Variants of a minibinder against immunoglobulin superfamily member 3

The target was an Ig-like C2-type domain of human immunoglobulin superfamily member 3.

Target sequence: PDSLQTTAMPQTLHRVEQDPLELTCEVASETIQHSHLSVAWLRQKVGEKPVEVISLSRDFMLHSSSEYAQRQSLGEVRLDKLGRTTFRLTIFHLQPSDQGEFYCEAAEWIQDPDGSWYAM

Starting binder sequence: MKFSNYIVAFFDDGELFAIPVDGDDKLREAVEDFIERAEKMSREERRRELKELLEWIEEYRRRKRQ

Predicted complex (target, then binder):
């Protein structure tokens, strides 16, 4: 079983509101040329359901849960596609609620000849 | 699909750590234990303990790859 590798090192910030959080997700897929990717960053706190921070659909539409929607619209929570399989989450003006375990989920989508989509 | 996992924590002196745990339960448990204990540490003590944790993580990853 393969896992995503990360190169991000632990970060020390002088103050929460001054330094952005930048996390990188590398998606391992050999079939991307014939498929679309969707990627979501989630935050999980112990004993709670995961909260969607920001996601990018296979049609390149951004979405955030209600907790992050305003910050996304203000440009304070961002998801950037840096390459074919590399995606970066950036959060400015960090808040205590931004603590927890952050991870990305990715799905590969194939379109049938009839135009319908399904996840691989 | 494979995922990258980070644990992000803030401390009351404004310090933040984002520590990769690779989706590995043993790494997650070690980092979470450190964070819980670190809430009561001074900044200097926290930094020393973090250095020890990072060294352990690096050794753990090295052993796992061999």
């Amino acid at each position: 079983p393969d896992s995503l590798q990360t190169t991000a090192m632990p970060q020390t910030l002088h103050r929460v509101e001054q330094d952005p959080l930048e996390l990188t997700c590398e998606v391992a897929s050999e079939t991307i040329q014939h498929s679309h990717l969707s990627v979501a960053w989630l935050r999980q706190k112990v004993g709670e359901k995961p909260v969607e921070v920001i996601s990018l659909s296979r049609d390149f539409m951004l979405h955030s849960s209600s907790e992050y929607a305003q910050r996304q619209s203000l440009g304070e929570v961002r998801l950037d596609k840096l390459g074919r399989t590399t995606f970066r989450l950036t959060i400015f003006h960090l808040q205590p609620s931004d603590q927890g375990e952050f991870y990305c989920e990715a799905a590969e989508w194939i379109q049938d000849p009839d135009g319908s989509w399904y996840a691989m | 699909m494979k995922f990258s996992n980070y644990i992000v924590a803030f401390f009351d002196d404004g310090e933040l750590f984002a520590i990769p745990v690779d989706g590995d339960d043993k790494l997650r448990e070690a980092v979470e234990d450190f964070i819980e204990r670190a809430e009561k540490m001074s900044r200097e003590e926290r930094r020393r303990e973090l250095k020890e944790l990072l060294e352990w993580i690096e050794e753990y990853r090295r052993r796992k790859r061999q």

All structures and outcomes described here were predicted by computation and, though plausible, have not been verified by measurement.

1. With E32R in the binder, predicted affinity for the target rose above that of the starting design. The glutamate, in the binder's first helix, had sat near the like charge of target E101. Arginine formed a salt bridge with that residue and also rested against target V46, so the gain probably came from turning repulsion into attraction. This variant became the working design.

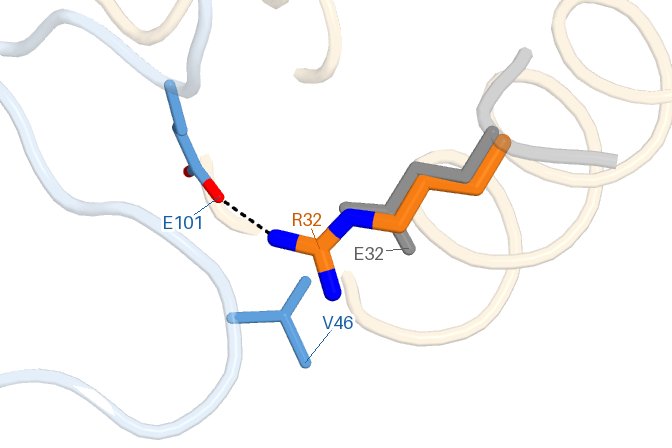
E32R beside target V46 and E101, with the old side chain in gray, the new one in orange and target residues in blue. Here and below, any dashes link polar atoms that lie close in one sampled model; a bond that most other predictions lack is treated as absent in the text.

2. When M1G/K2R/L16A was introduced, the working design was outperformed in predicted binding. In the binder's first strand, G1 made only marginal contact, while R2, unlike the lysine before it, hydrogen-bonded to target Y103 and formed a salt bridge with target E105. In the third strand, A16 exchanged leucine's contact with target L94 for a backbone hydrogen bond to target L13. Binder R47 and L50 also reached target H14 and T12, respectively. No mutation could be credited alone, and all three were carried forward.

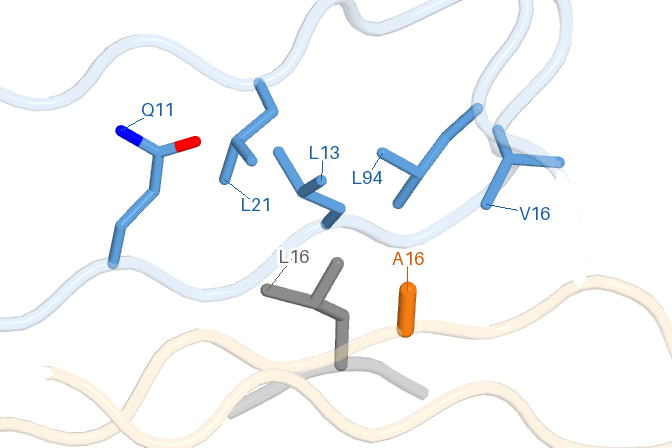
L16A with target Q11, L13, V16, L21 and L94.

3. E15P/A18T/R28S, applied to the working design, yielded a far looser binder in the prediction. Serine in the first helix lost the salt bridge from binder R28 to target E101. In the third strand, T18 gained contact with target L21, while P15 stayed peripheral. Either the lost charge pair or proline's poor fit to a strand could have been responsible, and the variant was dropped.

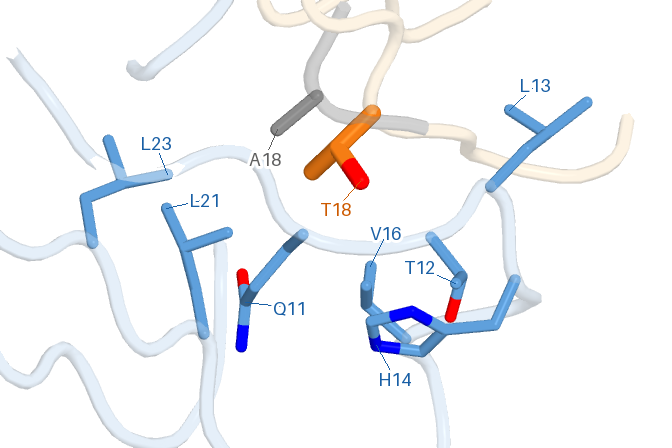
A18T among target residues including Q11, L21 and L23.

4. R2M/E15D/R47V was likely neutral for binding, relative to the working design, and was not kept. M2 gave up the contacts with target Y103 and E105, and V47, in the second helix, gave up those with target H14. D15 preserved a negative charge at the rim of the interface. Neither arginine appeared essential, although compensation among the mutations could not be excluded.

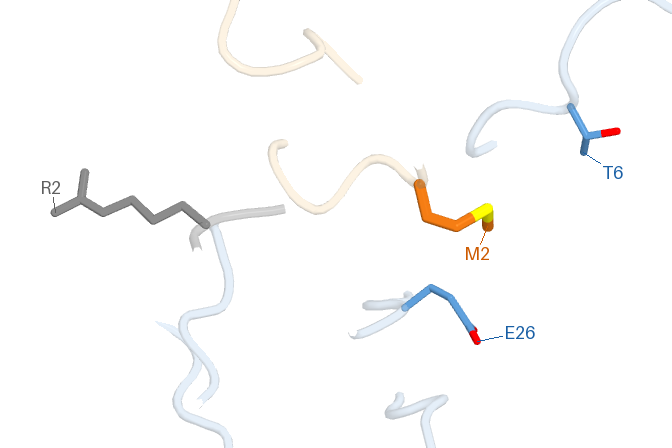
R2M near target T6 and E26, with the old binder laid onto the new pose.

5. Under the R2F variant, the modelled interaction with the target was essentially unaffected. Phenylalanine left target Y103 and E105 and lay instead along target Q5, T6 and T7, while binder Y6 gained contact with target Q11. The new packing may have offset the lost polar bonds, or the position may simply have been permissive. R2 was retained.

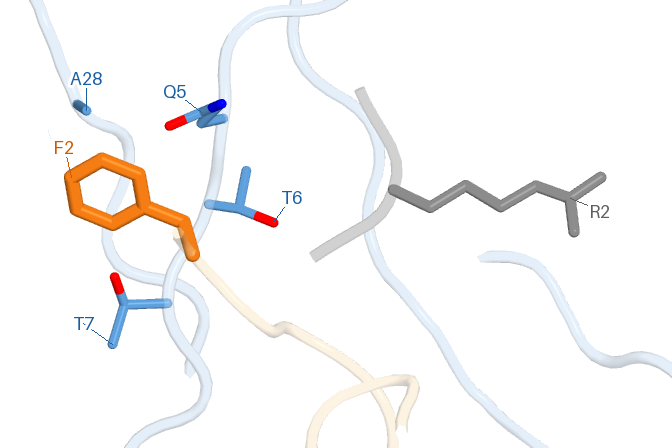
R2F near target Q5, T6, T7 and A28, with the old binder laid onto the new pose.

6. When the binder carried E15R, its predicted affinity fell sharply. The glutamate had only grazed target L13 and H14, and arginine merely brushed target V16. Binder R47 and L50 lost their hold on target H14 and T12, but variant 4 had tolerated the same losses, so the contacts did not explain the fall. A longer-range preference for negative charge was one possibility, and E15 stayed.

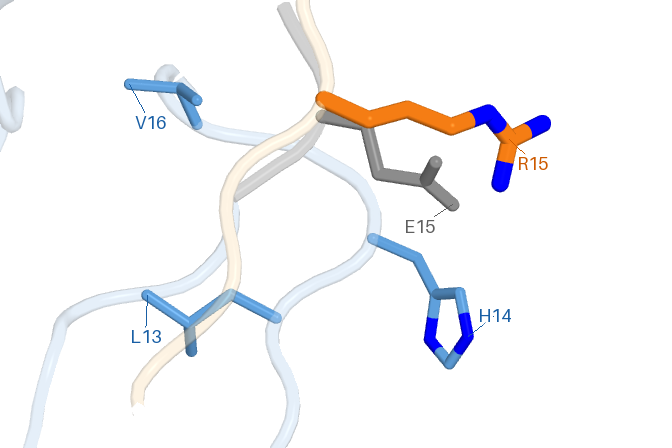
E15R with target L13, H14 and V16.

7. Once V8A/V21P/L50F was made, the working design remained by far the better predicted binder. In the second strand, V8 had made a backbone hydrogen bond with target G100 and leaned against target F102. V21, in a loop, had scarcely reached target E101, and L50 had touched target T12. The variant could not be placed reliably on the target, so its contacts were unknown. Removing a strand-favoring valine from the interface was a plausible but unproven cause.

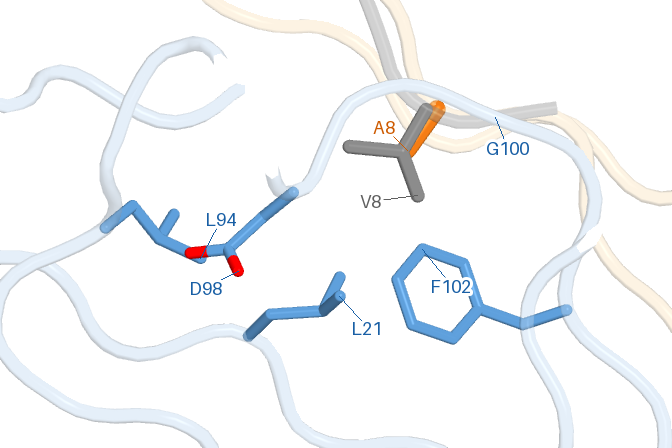
V8A with target L21, L94, D98, G100 and F102.

8. A16E gave what was predicted to be a much looser binder than the working design. Glutamate gained a salt bridge with target R15 and contact with target L94, while the backbone hydrogen bond to target L13 disappeared. Stripping water from a carboxylate beside a leucine is costly, and the new ion pair probably did not repay that cost. Alanine was kept.

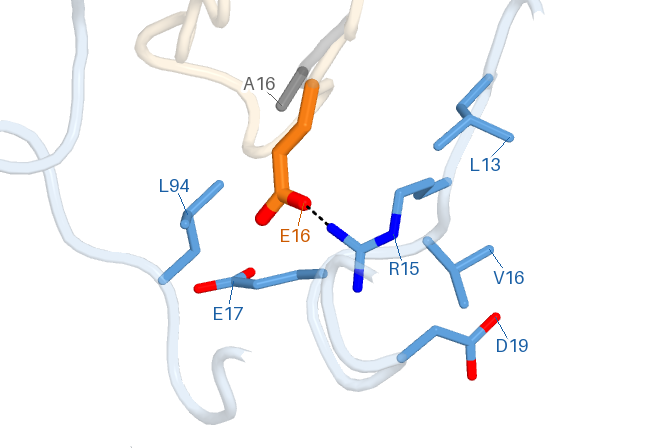
A16E among target residues including L13, R15 and L94.

9. Y6L/F10P/E15A was likely very detrimental to binding, relative to the working design. In the second strand, L6 kept its backbone pairing with target F102 but lost tyrosine's contacts with target L23 and W41 and its hydrogen bond to the backbone of target M9. P10 lost contact with target Q95 and P96, along with the backbone hydrogen bond to target Q99. Binder A15 remained marginal, and the pose shifted. The missing aromatic rings offered a reasonable explanation, though the charge at position 15 had also been removed.

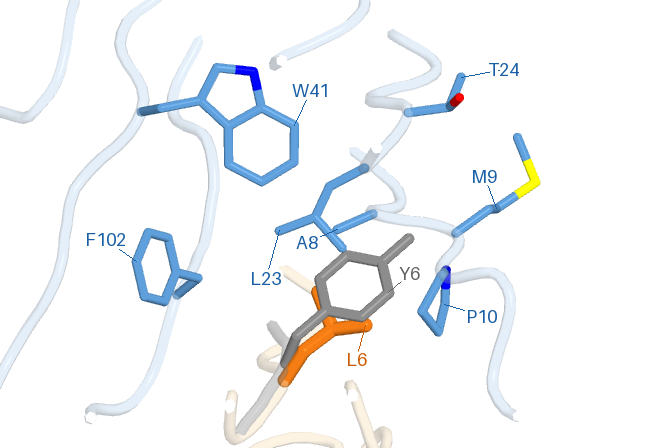
Y6L among target residues including A8, L23, W41 and F102.

10. Under G1Y/Y6L/I7K, the computed interaction was strongly disfavored. Y1 settled against target A106 and A107, but L6 again lacked tyrosine's links to target W41 and M9. K7 hardly met target E101, against which isoleucine had rested, and binder R32 lost its salt bridge to the same residue. Both variants containing Y6L thus fared badly, which implicated that mutation without isolating it.

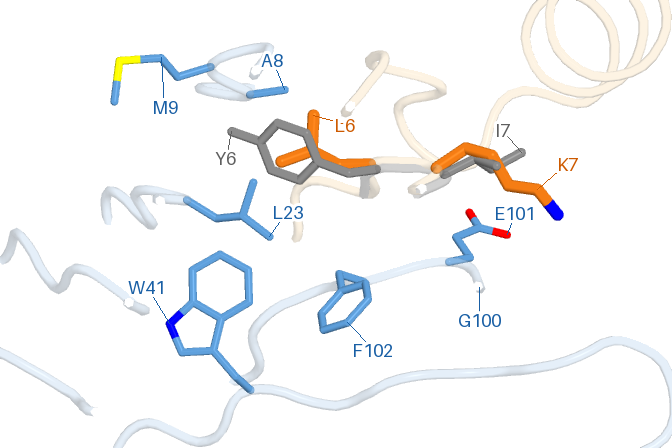
Y6L and I7K among target residues including M9, W41, E101 and F102.

11. With L50S in the binder, predicted affinity held about steady. The small polar serine, in the second helix, did not maintain leucine's contact with target T12. Binder R47 also lost its hydrogen bond to target H14, and binder R43 came near the like charge of target R15. These helix contacts seemed to contribute little, and the working design was left unchanged.

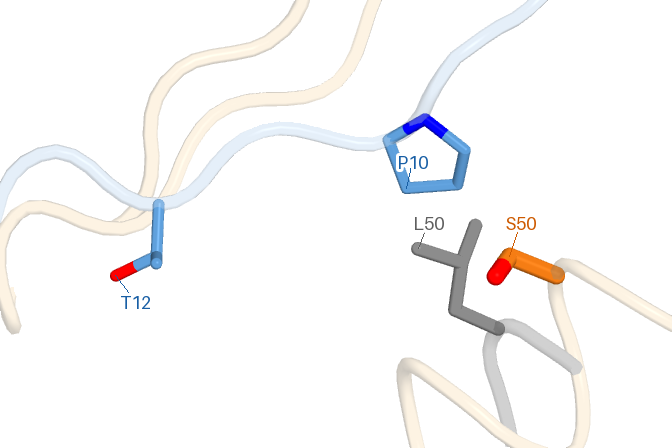
L50S with target P10 and T12.

12. When F10W/A18G/R47M was introduced, the working design was still the better binder in the prediction. Tryptophan preserved most of phenylalanine's contacts but traded target L94 for target V16. G18 made only slight contact, and M47 lost the hydrogen bond to target H14. Since losing R47 had been tolerated in variant 4, the bulkier ring or the flexible glycine within a strand was the likelier cause.

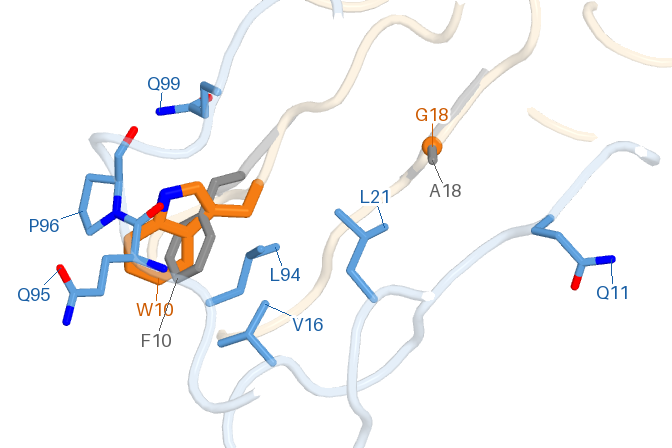
F10W and A18G among target residues including Q11, V16, L94 and Q99.

13. A16V, applied to the working design, yielded a binder of equivalent predicted strength and was not adopted. Like glutamate in variant 8, valine touched target L94 and lacked the backbone hydrogen bond to target L13. Binder F10 also gained contact with target D98. The comparison suggested that glutamate had been penalized for its charge more than for the missing bond.

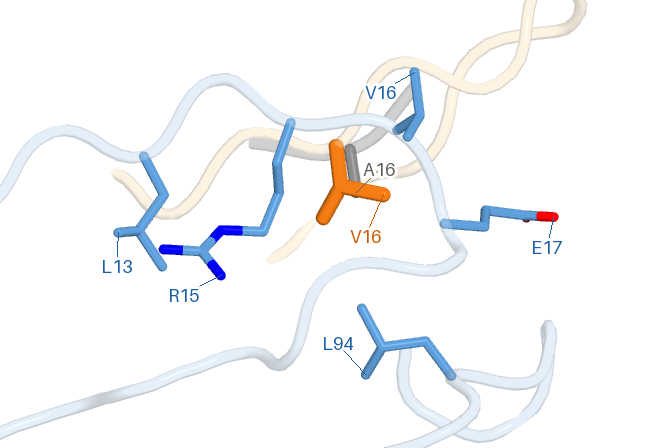
A16V with target L13, R15, V16, E17 and L94.

14. I7N was likely neutral for binding, compared with the working design. Asparagine only skimmed target G100 and E101, giving up isoleucine's closer contact with the latter. Elsewhere, binder S4 met target C25 and binder L50 parted from target T12. Although it lay between the closely engaged Y6 and V8, this binder side chain appeared to matter little. Isoleucine remained.

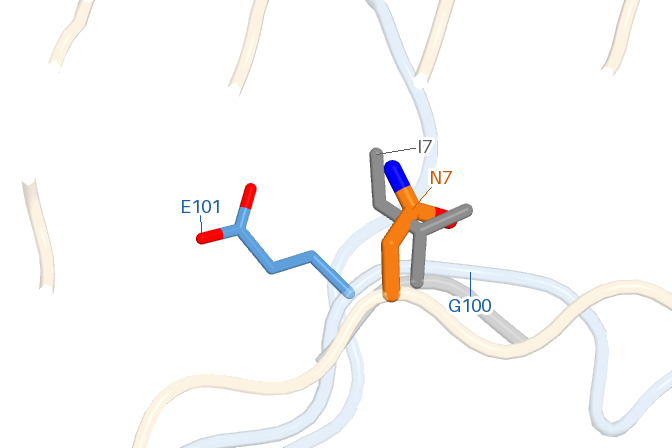
I7N with target G100 and E101.

15. Under R2V/S4R/A16E, interaction with the target was predicted to be heavily disfavored. V2 had no stable contact, and R4, in the loop after the first strand, replaced a backbone hydrogen bond to target T6 with glancing contacts. E16 again lay against target L94, now without a salt bridge. A16E alone had caused a large decline and could have accounted for this one.

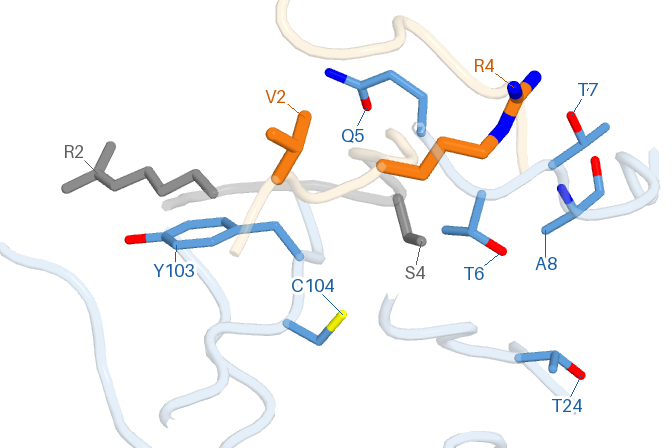
S4R and R2V among target residues including T6, Y103 and C104.

16. When the binder carried G1M, its predicted affinity rose. Glycine had hovered near target C104, E105 and A106, whereas methionine made a backbone hydrogen bond with target A106. Binder S4 gained contact with target C25, and binder L50 lost contact with target T12. A residue less flexible than glycine probably steadied the end of the strand. The mutation restored the starting residue, suggesting that variant 2 had owed its gain to K2R, L16A or both. It was carried into the working design.

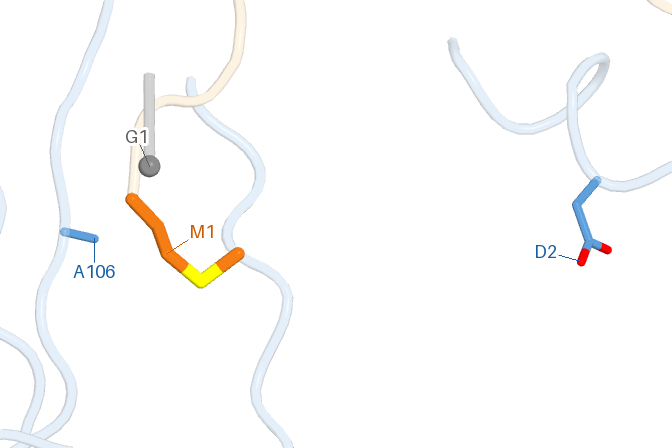
G1M with target D2 and A106.

17. Once E15Y was made, the updated working design was the better predicted binder of the two. Tyrosine lay against target H14, which glutamate had only grazed, and binder R47 lost its hydrogen bond to that histidine. The added contact apparently did not make up for removing the acid, in keeping with variant 6, and the mutation was discarded.

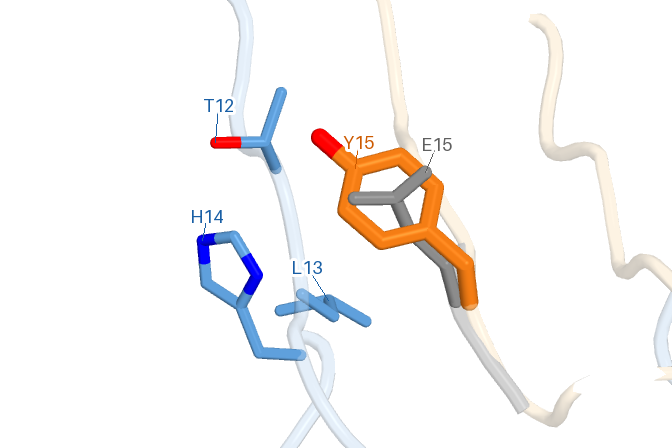
E15Y with target T12, L13 and H14.

The best design overall was variant 16, which differed from the start by K2R/L16A/E32R. It was predicted to bind far better than the starting design, and its interface was modelled with confidence.

Final binder sequence: MRFSNYIVAFFDDGEAFAIPVDGDDKLREAVRDFIERAEKMSREERRRELKELLEWIEEYRRRKRQ

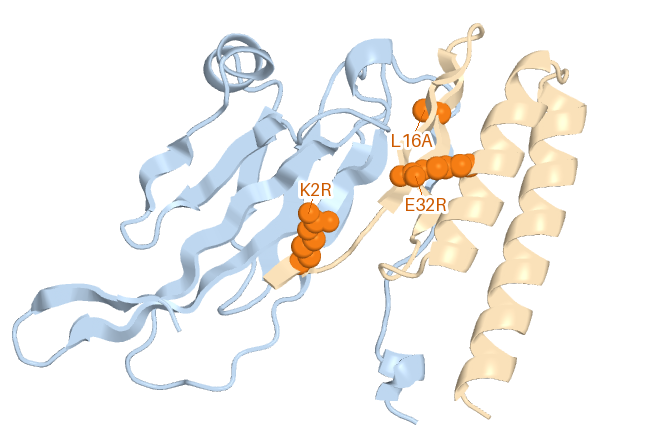
The whole final complex, with the target in pale blue, the binder in pale orange and the side chains that differ from the start as orange spheres.

The predictions favored a binder that paired its strands with the target's backbone: M1, F3, Y6 and V8 with target A106, C104, F102 and G100, and A16 and A18 with target L13 and Q11. Aromatic and aliphatic side chains appeared to secure this pairing, with Y6 against target L23 and W41, V8 against target L21 and F102, and F10 against target L94, P96 and Q99. Support for those three binder residues came only from their contacts and from combined mutations.

The predictions also favored positive charge facing target E101, supplied by binder R32 and R28, together with an acid at binder position 15, a small nonpolar residue at 16 and methionine over glycine at 1. Binder positions 2, 7, 47 and 50 tolerated at least some substitution. The features to avoid were glutamate at 16 or 32, arginine or tyrosine at 15 and, less certainly, smaller side chains at 6, 8 and 10 or proline and glycine within the pairing strands.